A minibinder for a DUF2384 domain-containing protein from Nocardioides

Our target was a DUF2384 domain-containing protein from Nocardioides, or possibly one domain of it.

Target sequence: MHPYFAAIGPFYDEQGAAHWLGNITPRELERRRDRHQVLAMQTLDGTWLFPAWQLTPDGHVLLPLLPALRALAGLDRWLAGAWLINGHPALDGQSPRQALSGGADPKWIATLALQDQNSMVS

The site ran from Tyr4, near the target's N-terminus, across a hydrophobic helical face bearing Trp78, Leu79 and Trp83, to Met120 and Val121 at the C-terminal end. A loop including Asn86 and Pro89 bordered it.

Starting binder, 88 residues: QAKLSKEDRAKIFIKIVFRFYAKRNGIEVSEELEKEFLEFFEKKIKEKFGLSPGDSDSKFSKLLLSGESIKFIKKIFKEFLEERKKKQ

Predicted starting complex, target first:
Amino acid sequence: MHPYFAAIGPFYDEQGAAHWLGNITPRELERRRDRHQVLAMQTLDGTWLFPAWQLTPDGHVLLPLLPALRALAGLDRWLAGAWLINGHPALDGQSPRQALSGGADPKWIATLALQDQNSMVS
Amino acid sequence: QAKLSKEDRAKIFIKIVFRFYAKRNGIEVSEELEKEFLEFFEKKIKEKFGLSPGDSDSKFSKLLLSGESIKFIKKIFKEFLEERKKKQ
Repeated sequence: MHPYFAAIGPFYDEQGAAHWLGNITPRELERRRDRHQVLAMQTLDGTWLFPAWQLTPDGHVLLPLLPALRALAGLDRWLAGAWLINGHPALDGQSPRQALSGGADPKWIATLALQDQNSMVS
Repeated sequence: QAKLSKEDRAKIFIKIVFRFYAKRNGIEVSEELEKEFLEFFEKKIKEKFGLSPGDSDSKFSKLLLSGESIKFIKKIFKEFLEERKKKQ
């Protein structure tokens, strides 16, 4: 098992993710994935994986996550996932995931994401 | 799902950042190359910050929380590439 699975998972495959998002069609899931409206990454053999922690019981992606997903859209998908679950100095050691679940301002988290992405690519 | 320590998650993040930079530089990354980079990176942390006996299990996670982590990883990646070029 790739160590990235243990860090970012557990995951749903496409069928599981579509089910939890309210039984949306495969094409609608693809559209949301491509528009960065859901966190997704792809294995080397082309399988799409969706971290389970983002899915709320009411059939949605955690709404505060969406601005960060948009901010991270230019970054490698596995790196975006890793960024979201690692402790961050601006968040007193909380991960962006933890901070968003705890009510942190989604715009502030998206700003951190853009700053870190710019530092990586510049 | 296995429980990962903060240090294990930090190592994985650094490996993913390494893969990101390697891909941008046209370098194919094996598990062996990731290990070489991580060992090189650990040496650089020791040189920059020194080590006390209690820091060995948290050095990567402490770096990530320092506020300088991205700049440091980027610098060490460049140094790693230069060392590989000199030896090839």

The binder laid Ile12, Phe13, Ile16 and Phe20 of its first helix across this site, while its third helix met the loop and its fourth met the C-terminal end. All structures and effects on binding here came from prediction, and none from experiment. Every mutation was made in the binder, and each design was compared with the current lead, initially the starting sequence.

Design 1. We began with aspartate 8 to leucine, at a first-helix position with no steady target contact. The mutation was predicted to be strongly deleterious, and no reliable complex emerged. With no interaction there to lose, the contacts did not explain this.

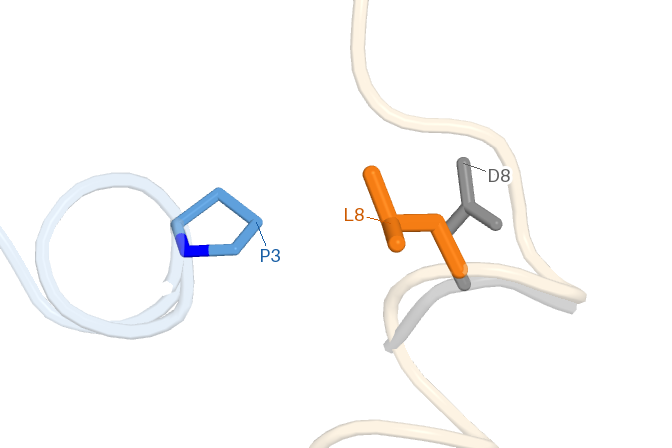
Aspartate 8 to leucine near the target's Pro3, with the old side chain gray, the new one orange and target residues blue. Throughout, dashed lines are the polar contacts of just the one model drawn; only those that persist from model to model count as bonds in the text.

Design 2. Next came leucine 64 to phenylalanine, where the third helix brushed the target's Asn86 and Pro89. This was a much poorer predicted binder, with no dependable placement. A rigid aromatic ring may have fitted badly beside the loop.

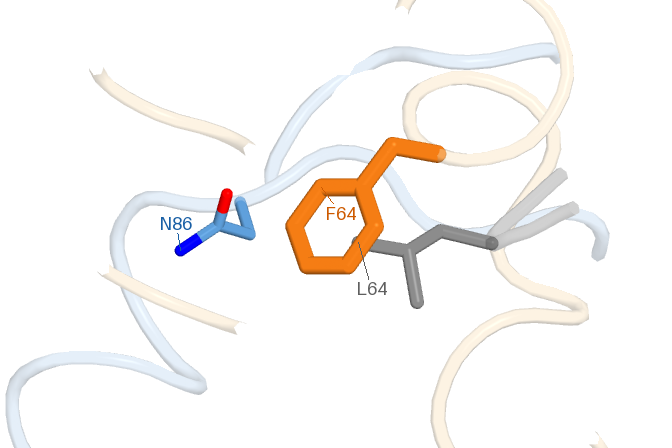
Leucine 64 to phenylalanine beside the target's Asn86.

Design 3. This combined isoleucine 12 to methionine, leucine 64 to alanine and lysine 74 to leucine. Ile12 had packed on the target's Pro3, Tyr4 and Ala7, Leu64 had grazed the loop, and Lys74 had hydrogen-bonded to the backbone of the target's Ser119 and Ser122. The set was expected to hurt badly and left the docking uncertain. Leucine's side chain cannot make those bonds, though any of the three could have been responsible.

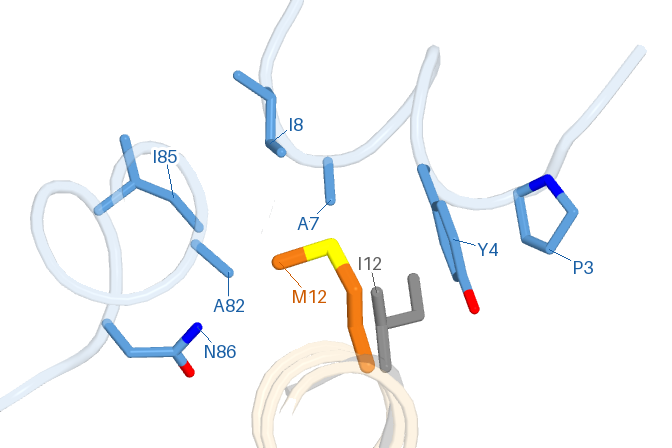
Isoleucine 12 to methionine, overlaid on the earlier pose, near the target's Pro3, Tyr4 and Ala7.

Design 4. The mutations were lysine 15 to glutamate, arginine 19 to aspartate and isoleucine 70 to histidine. Lys15 had skimmed the target's Tyr4, Arg19 had packed against and hydrogen-bonded to it, and Ile70 had rested on the target's Asp116, Ser119 and Met120. Together they were predicted to be highly deleterious, without a convincing complex. Two charge reversals and a more polar residue against methionine were all plausible causes.

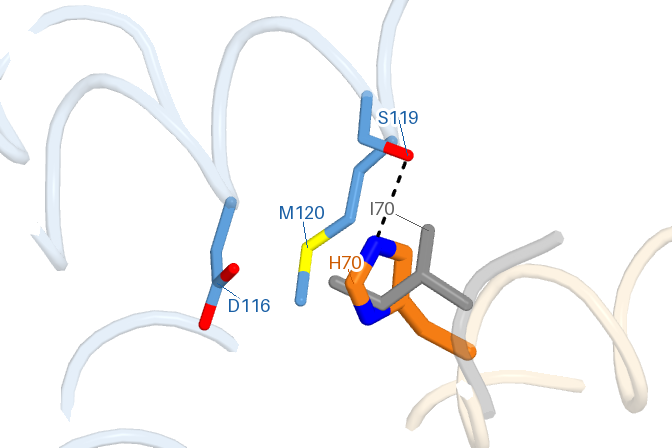
Isoleucine 70 to histidine with the target's Asp116, Ser119 and Met120.

Design 5. Arginine 19 to methionine changed that partner of the target's Tyr4 on its own. It was expected to hurt severely, and the binder found no clear position. Methionine is long but lacks arginine's charged, hydrogen-bonding tip, which may have mattered in the starting design.

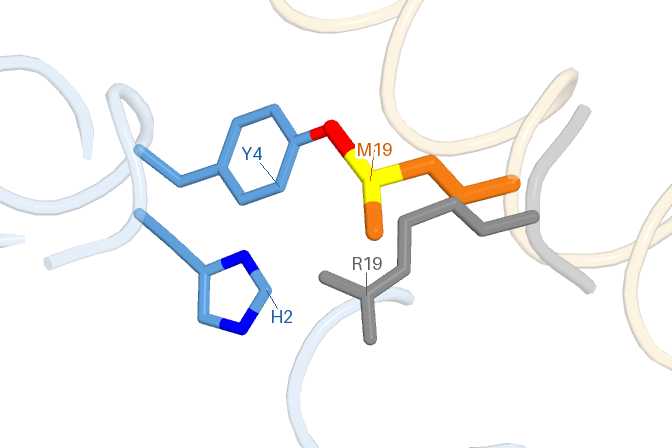
Arginine 19 to methionine near the target's His2 and Tyr4.

Design 6. Here we had isoleucine 12 to tryptophan, glycine 67 to leucine and lysine 74 to tyrosine. Ile12 and Lys74 had held opposite ends of the site, and Gly67, in a binder loop, had just reached the target's Pro89. The result was a far poorer predicted binder, with no trustworthy pose. All three added bulk, so crowding was one possible reason.

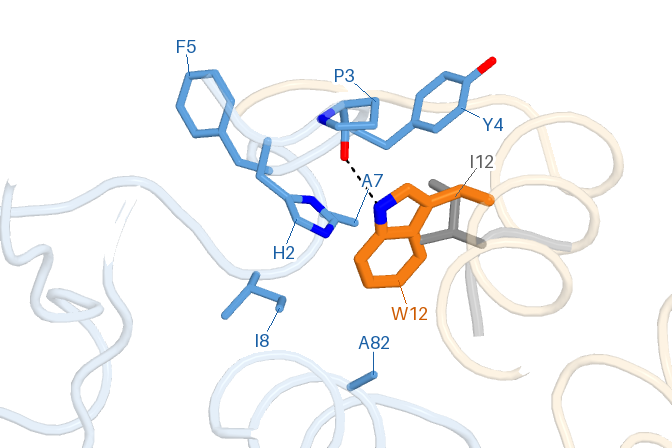
Isoleucine 12 to tryptophan among the target's Pro3, Tyr4, Ala7 and Ala82.

Design 7. This joined leucine 4 to asparagine, alanine 10 to isoleucine and isoleucine 70 to methionine. Leu4 had packed on the target's Ala6 and Ala7, Ala10 had lightly touched its Asn86, and Ile70 had lain against its C-terminal helix. The prediction was strongly deleterious, with no settled complex. Perhaps isoleucine crowded the target's Asn86, but the effects could not be separated.

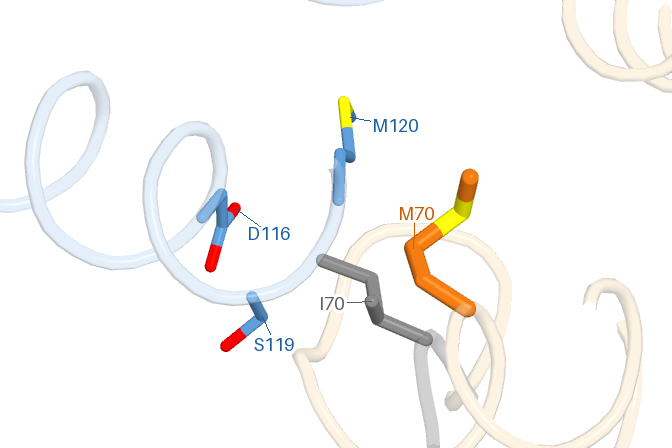
Isoleucine 70 to methionine against the target's Asp116, Ser119 and Met120.

Design 8. The first helix received alanine 10 to phenylalanine, arginine 19 to histidine and phenylalanine 20 to aspartate. Ala10 and Arg19 had met the target's Asn86 and Tyr4 respectively, while Phe20 had covered its Asp76, Leu79 and Val121. These were expected to hurt greatly, and no credible pose remained. An acid facing hydrophobic residues and another acid was a likely contributor.

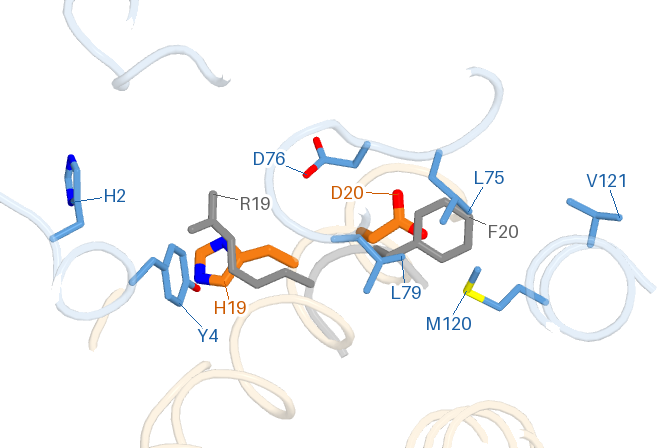
Phenylalanine 20 to aspartate and arginine 19 to histidine, with the target's Tyr4, Asp76, Leu79 and Val121.

Design 9. This brought together aspartate 8 to leucine, isoleucine 16 to leucine and leucine 81 to isoleucine. Only Ile16 had made steady contacts, with the target's Tyr4, Trp78 and Leu79. The combination was predicted to be strongly beneficial and became the current lead. Leu16 kept the same partners, Leu8 grazed the target's Ala6, and Ile81 made no lasting contact. The binder's Arg9 gained packing on the target's Ala7 and a hydrogen bond to its Ile85 backbone. Meanwhile, the binder's Leu4 lost its packing and its Phe13 left the target's Asn86. Leucine's different branching at 16 may have reseated the helix, but no mutation could be credited individually, and Leu8 alone had been predicted to hurt.

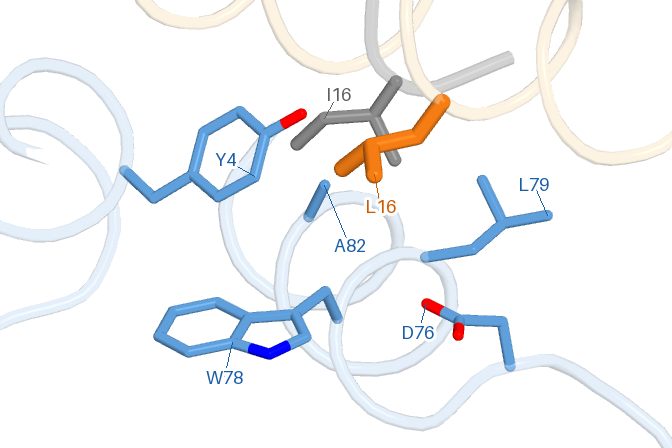
Isoleucine 16 to leucine against the target's Tyr4, Trp78 and Leu79.

Design 10. On this lead came arginine 9 to methionine, isoleucine 12 to asparagine and arginine 24 to asparagine. Arg9 had engaged the target's Ala7, Ile85 and Asn86, Ile12 had packed on its Pro3 and Tyr4, and Arg24 had brushed its Val121. It was a much poorer predicted binder and could not be placed reliably. Losing a hydrogen-bonding side chain at 9 or a hydrophobic one at 12 might account for that.

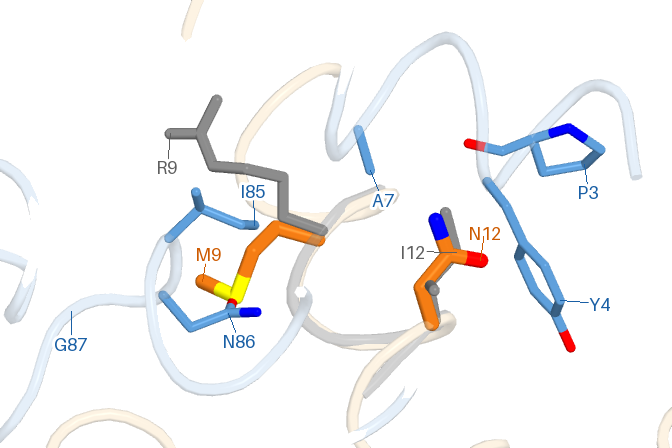
Arginine 9 to methionine and isoleucine 12 to asparagine, overlaid on the earlier pose, with the target's Tyr4, Ala7, Ile85 and Asn86.

Design 11. The changes were arginine 9 to histidine, leucine 16 to isoleucine and arginine 19 to methionine. Arg9 had bonded to the target's Ile85 backbone, Leu16 had sat on its Tyr4, Trp78 and Leu79, and Arg19 now only skimmed Tyr4. This was predicted to be severely deleterious, with docking unresolved. It fitted a preference for leucine at 16, but the accompanying mutations prevented a clean test.

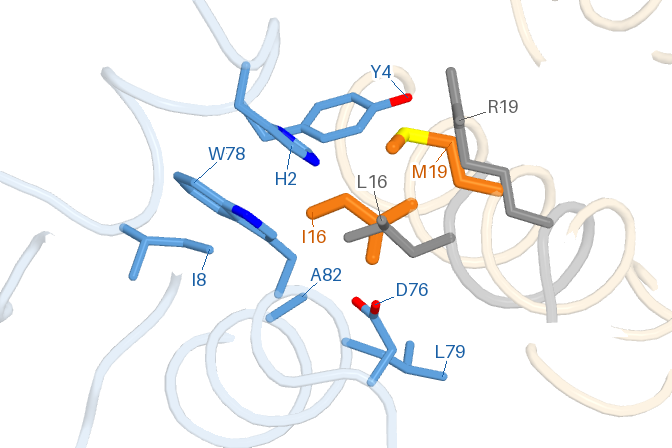
Leucine 16 to isoleucine and arginine 19 to methionine near the target's Tyr4, Trp78 and Leu79.

Design 12. We then had alanine 10 to histidine, phenylalanine 20 to tryptophan and isoleucine 70 to lysine. Ala10's backbone had hydrogen-bonded to the target's Asn86, Phe20 had packed on its Leu79, Met120 and Val121, and Ile70 had also met Met120. The trio was expected to hurt substantially and gave no firm pose. A larger ring and a new charge may have disturbed the packing around the target's Met120.

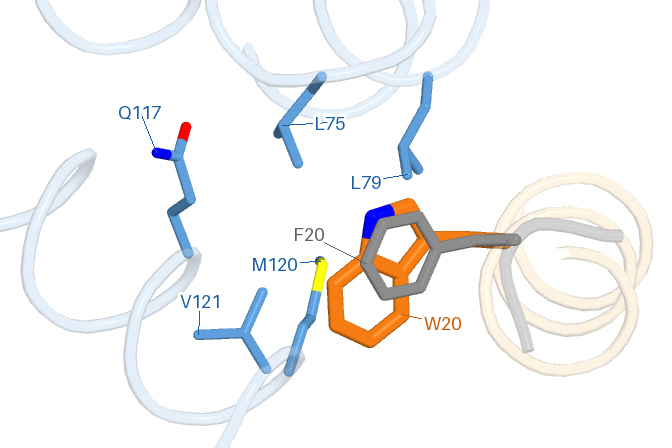
Phenylalanine 20 to tryptophan, overlaid on the earlier pose, with the target's Leu79, Met120 and Val121.

Design 13. This carried lysine 15 to phenylalanine, arginine 24 to glutamine and lysine 74 to glutamate. Lys15 and Arg24 had lightly touched the target's Tyr4 and Val121 respectively, and Lys74 had bonded to its Ser122 backbone. A far poorer predicted binder resulted, with no clear placement. Glutamate cannot donate that bond and might have been repelled by the end of the target chain.

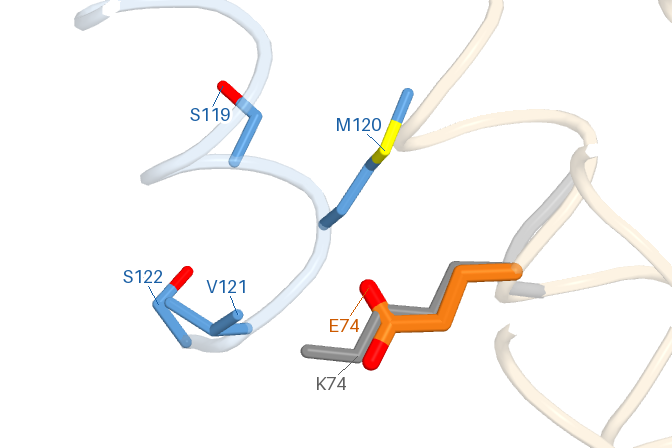
Lysine 74 to glutamate, overlaid on the earlier pose, near the target's Ser119 and Ser122.

Design 14. The mutations were arginine 9 to lysine, tyrosine 21 to leucine and phenylalanine 41 to alanine. Arg9 had contacted the target's Ala7, Ile85 and Asn86, Tyr21 had packed on its Met120 and bonded to that residue's backbone, and Phe41, in the second helix, had no steady target contact. They were expected to help, and this became the current lead. Lys9 kept the packing on Ile85 and the backbone bond to Asn86, Leu21 only grazed Met120, and Ala41 stayed clear. The binder's Phe20 gained packing on the target's Leu75, and its Arg24 on Val121. Smaller side chains may have let the helix settle, though none was tested alone.

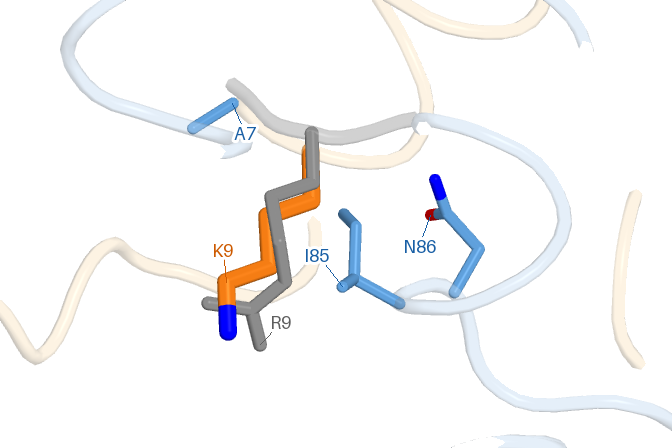
Arginine 9 to lysine with the target's Ala7, Ile85 and Asn86.

Design 15. Leucine 4 to glutamate altered a residue that, in the current lead, again packed on the target's Ala6 and Ala7. It was predicted to be beneficial and was carried forward. Glu4 made no steady target contact, so that packing was apparently dispensable. Glutamate often suits the start of a helix, but the contacts did not explain the gain.

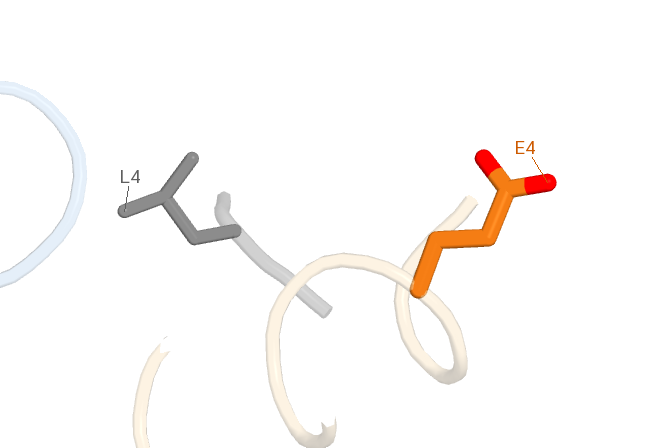
Leucine 4 to glutamate, with the old binder overlaid on the new pose and no target residue close enough to draw.

Design 16. This combined arginine 24 to lysine, isoleucine 70 to methionine and lysine 74 to arginine. Arg24 had packed on the target's Val121 and bonded to its backbone, while Ile70 and Lys74 had contacted its Ser119 and Met120, and Lys74 also its Ser122. The set was expected to hurt badly, and no dependable complex formed. Charge was preserved, suggesting that shape and reach mattered in at least one position.

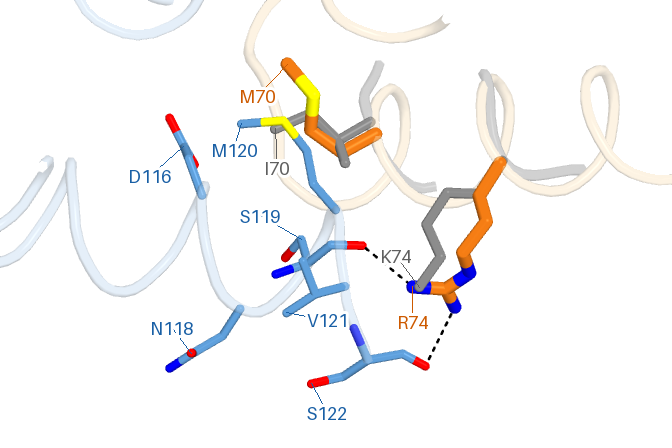
Lysine 74 to arginine and isoleucine 70 to methionine by the target's Ser119, Met120 and Ser122.

Design 17. Serine 66 to lysine changed a third-helix residue with no steady target contact. It was a much poorer predicted binder. Lys66 likewise made no lasting contact, but the binder's Leu65 lost the target's Gly87 and His88, and its Phe13 lost Met120. New packing by the binder's Leu8, Phe13 and Leu21 on the target's Ala6, Asn86 and Met120, respectively, evidently did not compensate. The effect was probably an indirect shift in seating.

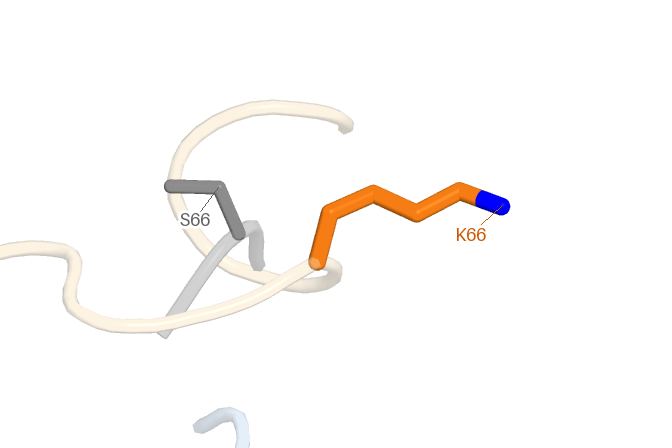
Serine 66 to lysine, with no target residue close enough to draw.

The best overall was design 15, a far better predicted binder than the start, with a confidently modelled interface. It carried the mutations of designs 9, 14 and 15.

Final binder: QAKESKELKAKIFIKLVFRFLAKRNGIEVSEELEKEFLEFAEKKIKEKFGLSPGDSDSKFSKLLLSGESIKFIKKIFKEFIEERKKKQ

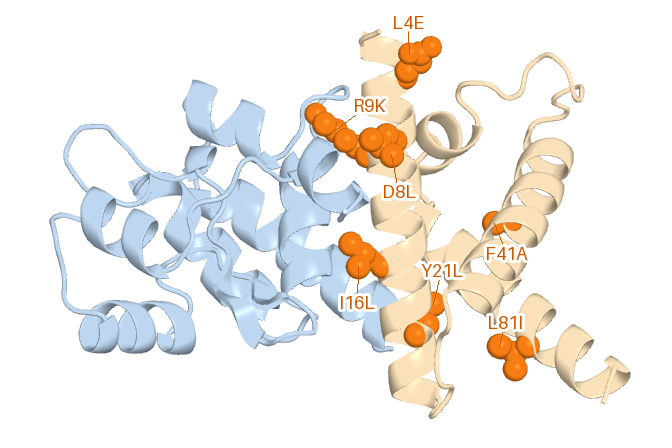
The final complex, with the target pale blue, the binder pale orange and side chains that differ from the start as orange spheres.

So what did this target want? The predictions favored a hydrophobic stripe along the binder's first helix: Ile12 on the target's Tyr4, Phe13 on its Leu79, Ala82, Trp83 and Met120, Leu16 on its Tyr4, Trp78 and Leu79, and Phe20 on its Leu75, Leu79, Met120 and Val121. At the target's Asn86 loop, they favored backbone hydrogen bonds from the binder's Lys9 and small Ala10, with packing from its Leu64 and Leu65. At the target's C-terminal end, they favored the binder's Ile70 for packing and its Arg24 and Lys74 for bonds to the backbone. Binder position 4 did better with glutamate than leucine.

The predictions disfavored designs with polar or oversized residues in the stripe, larger residues at binder position 10, or replacements at 24, 70 or 74, although all that evidence came from combined mutations. Individually, they argued against Phe64 and Met19 in the starting binder and Lys66 in the final one, so even positions with little or no target contact called for care.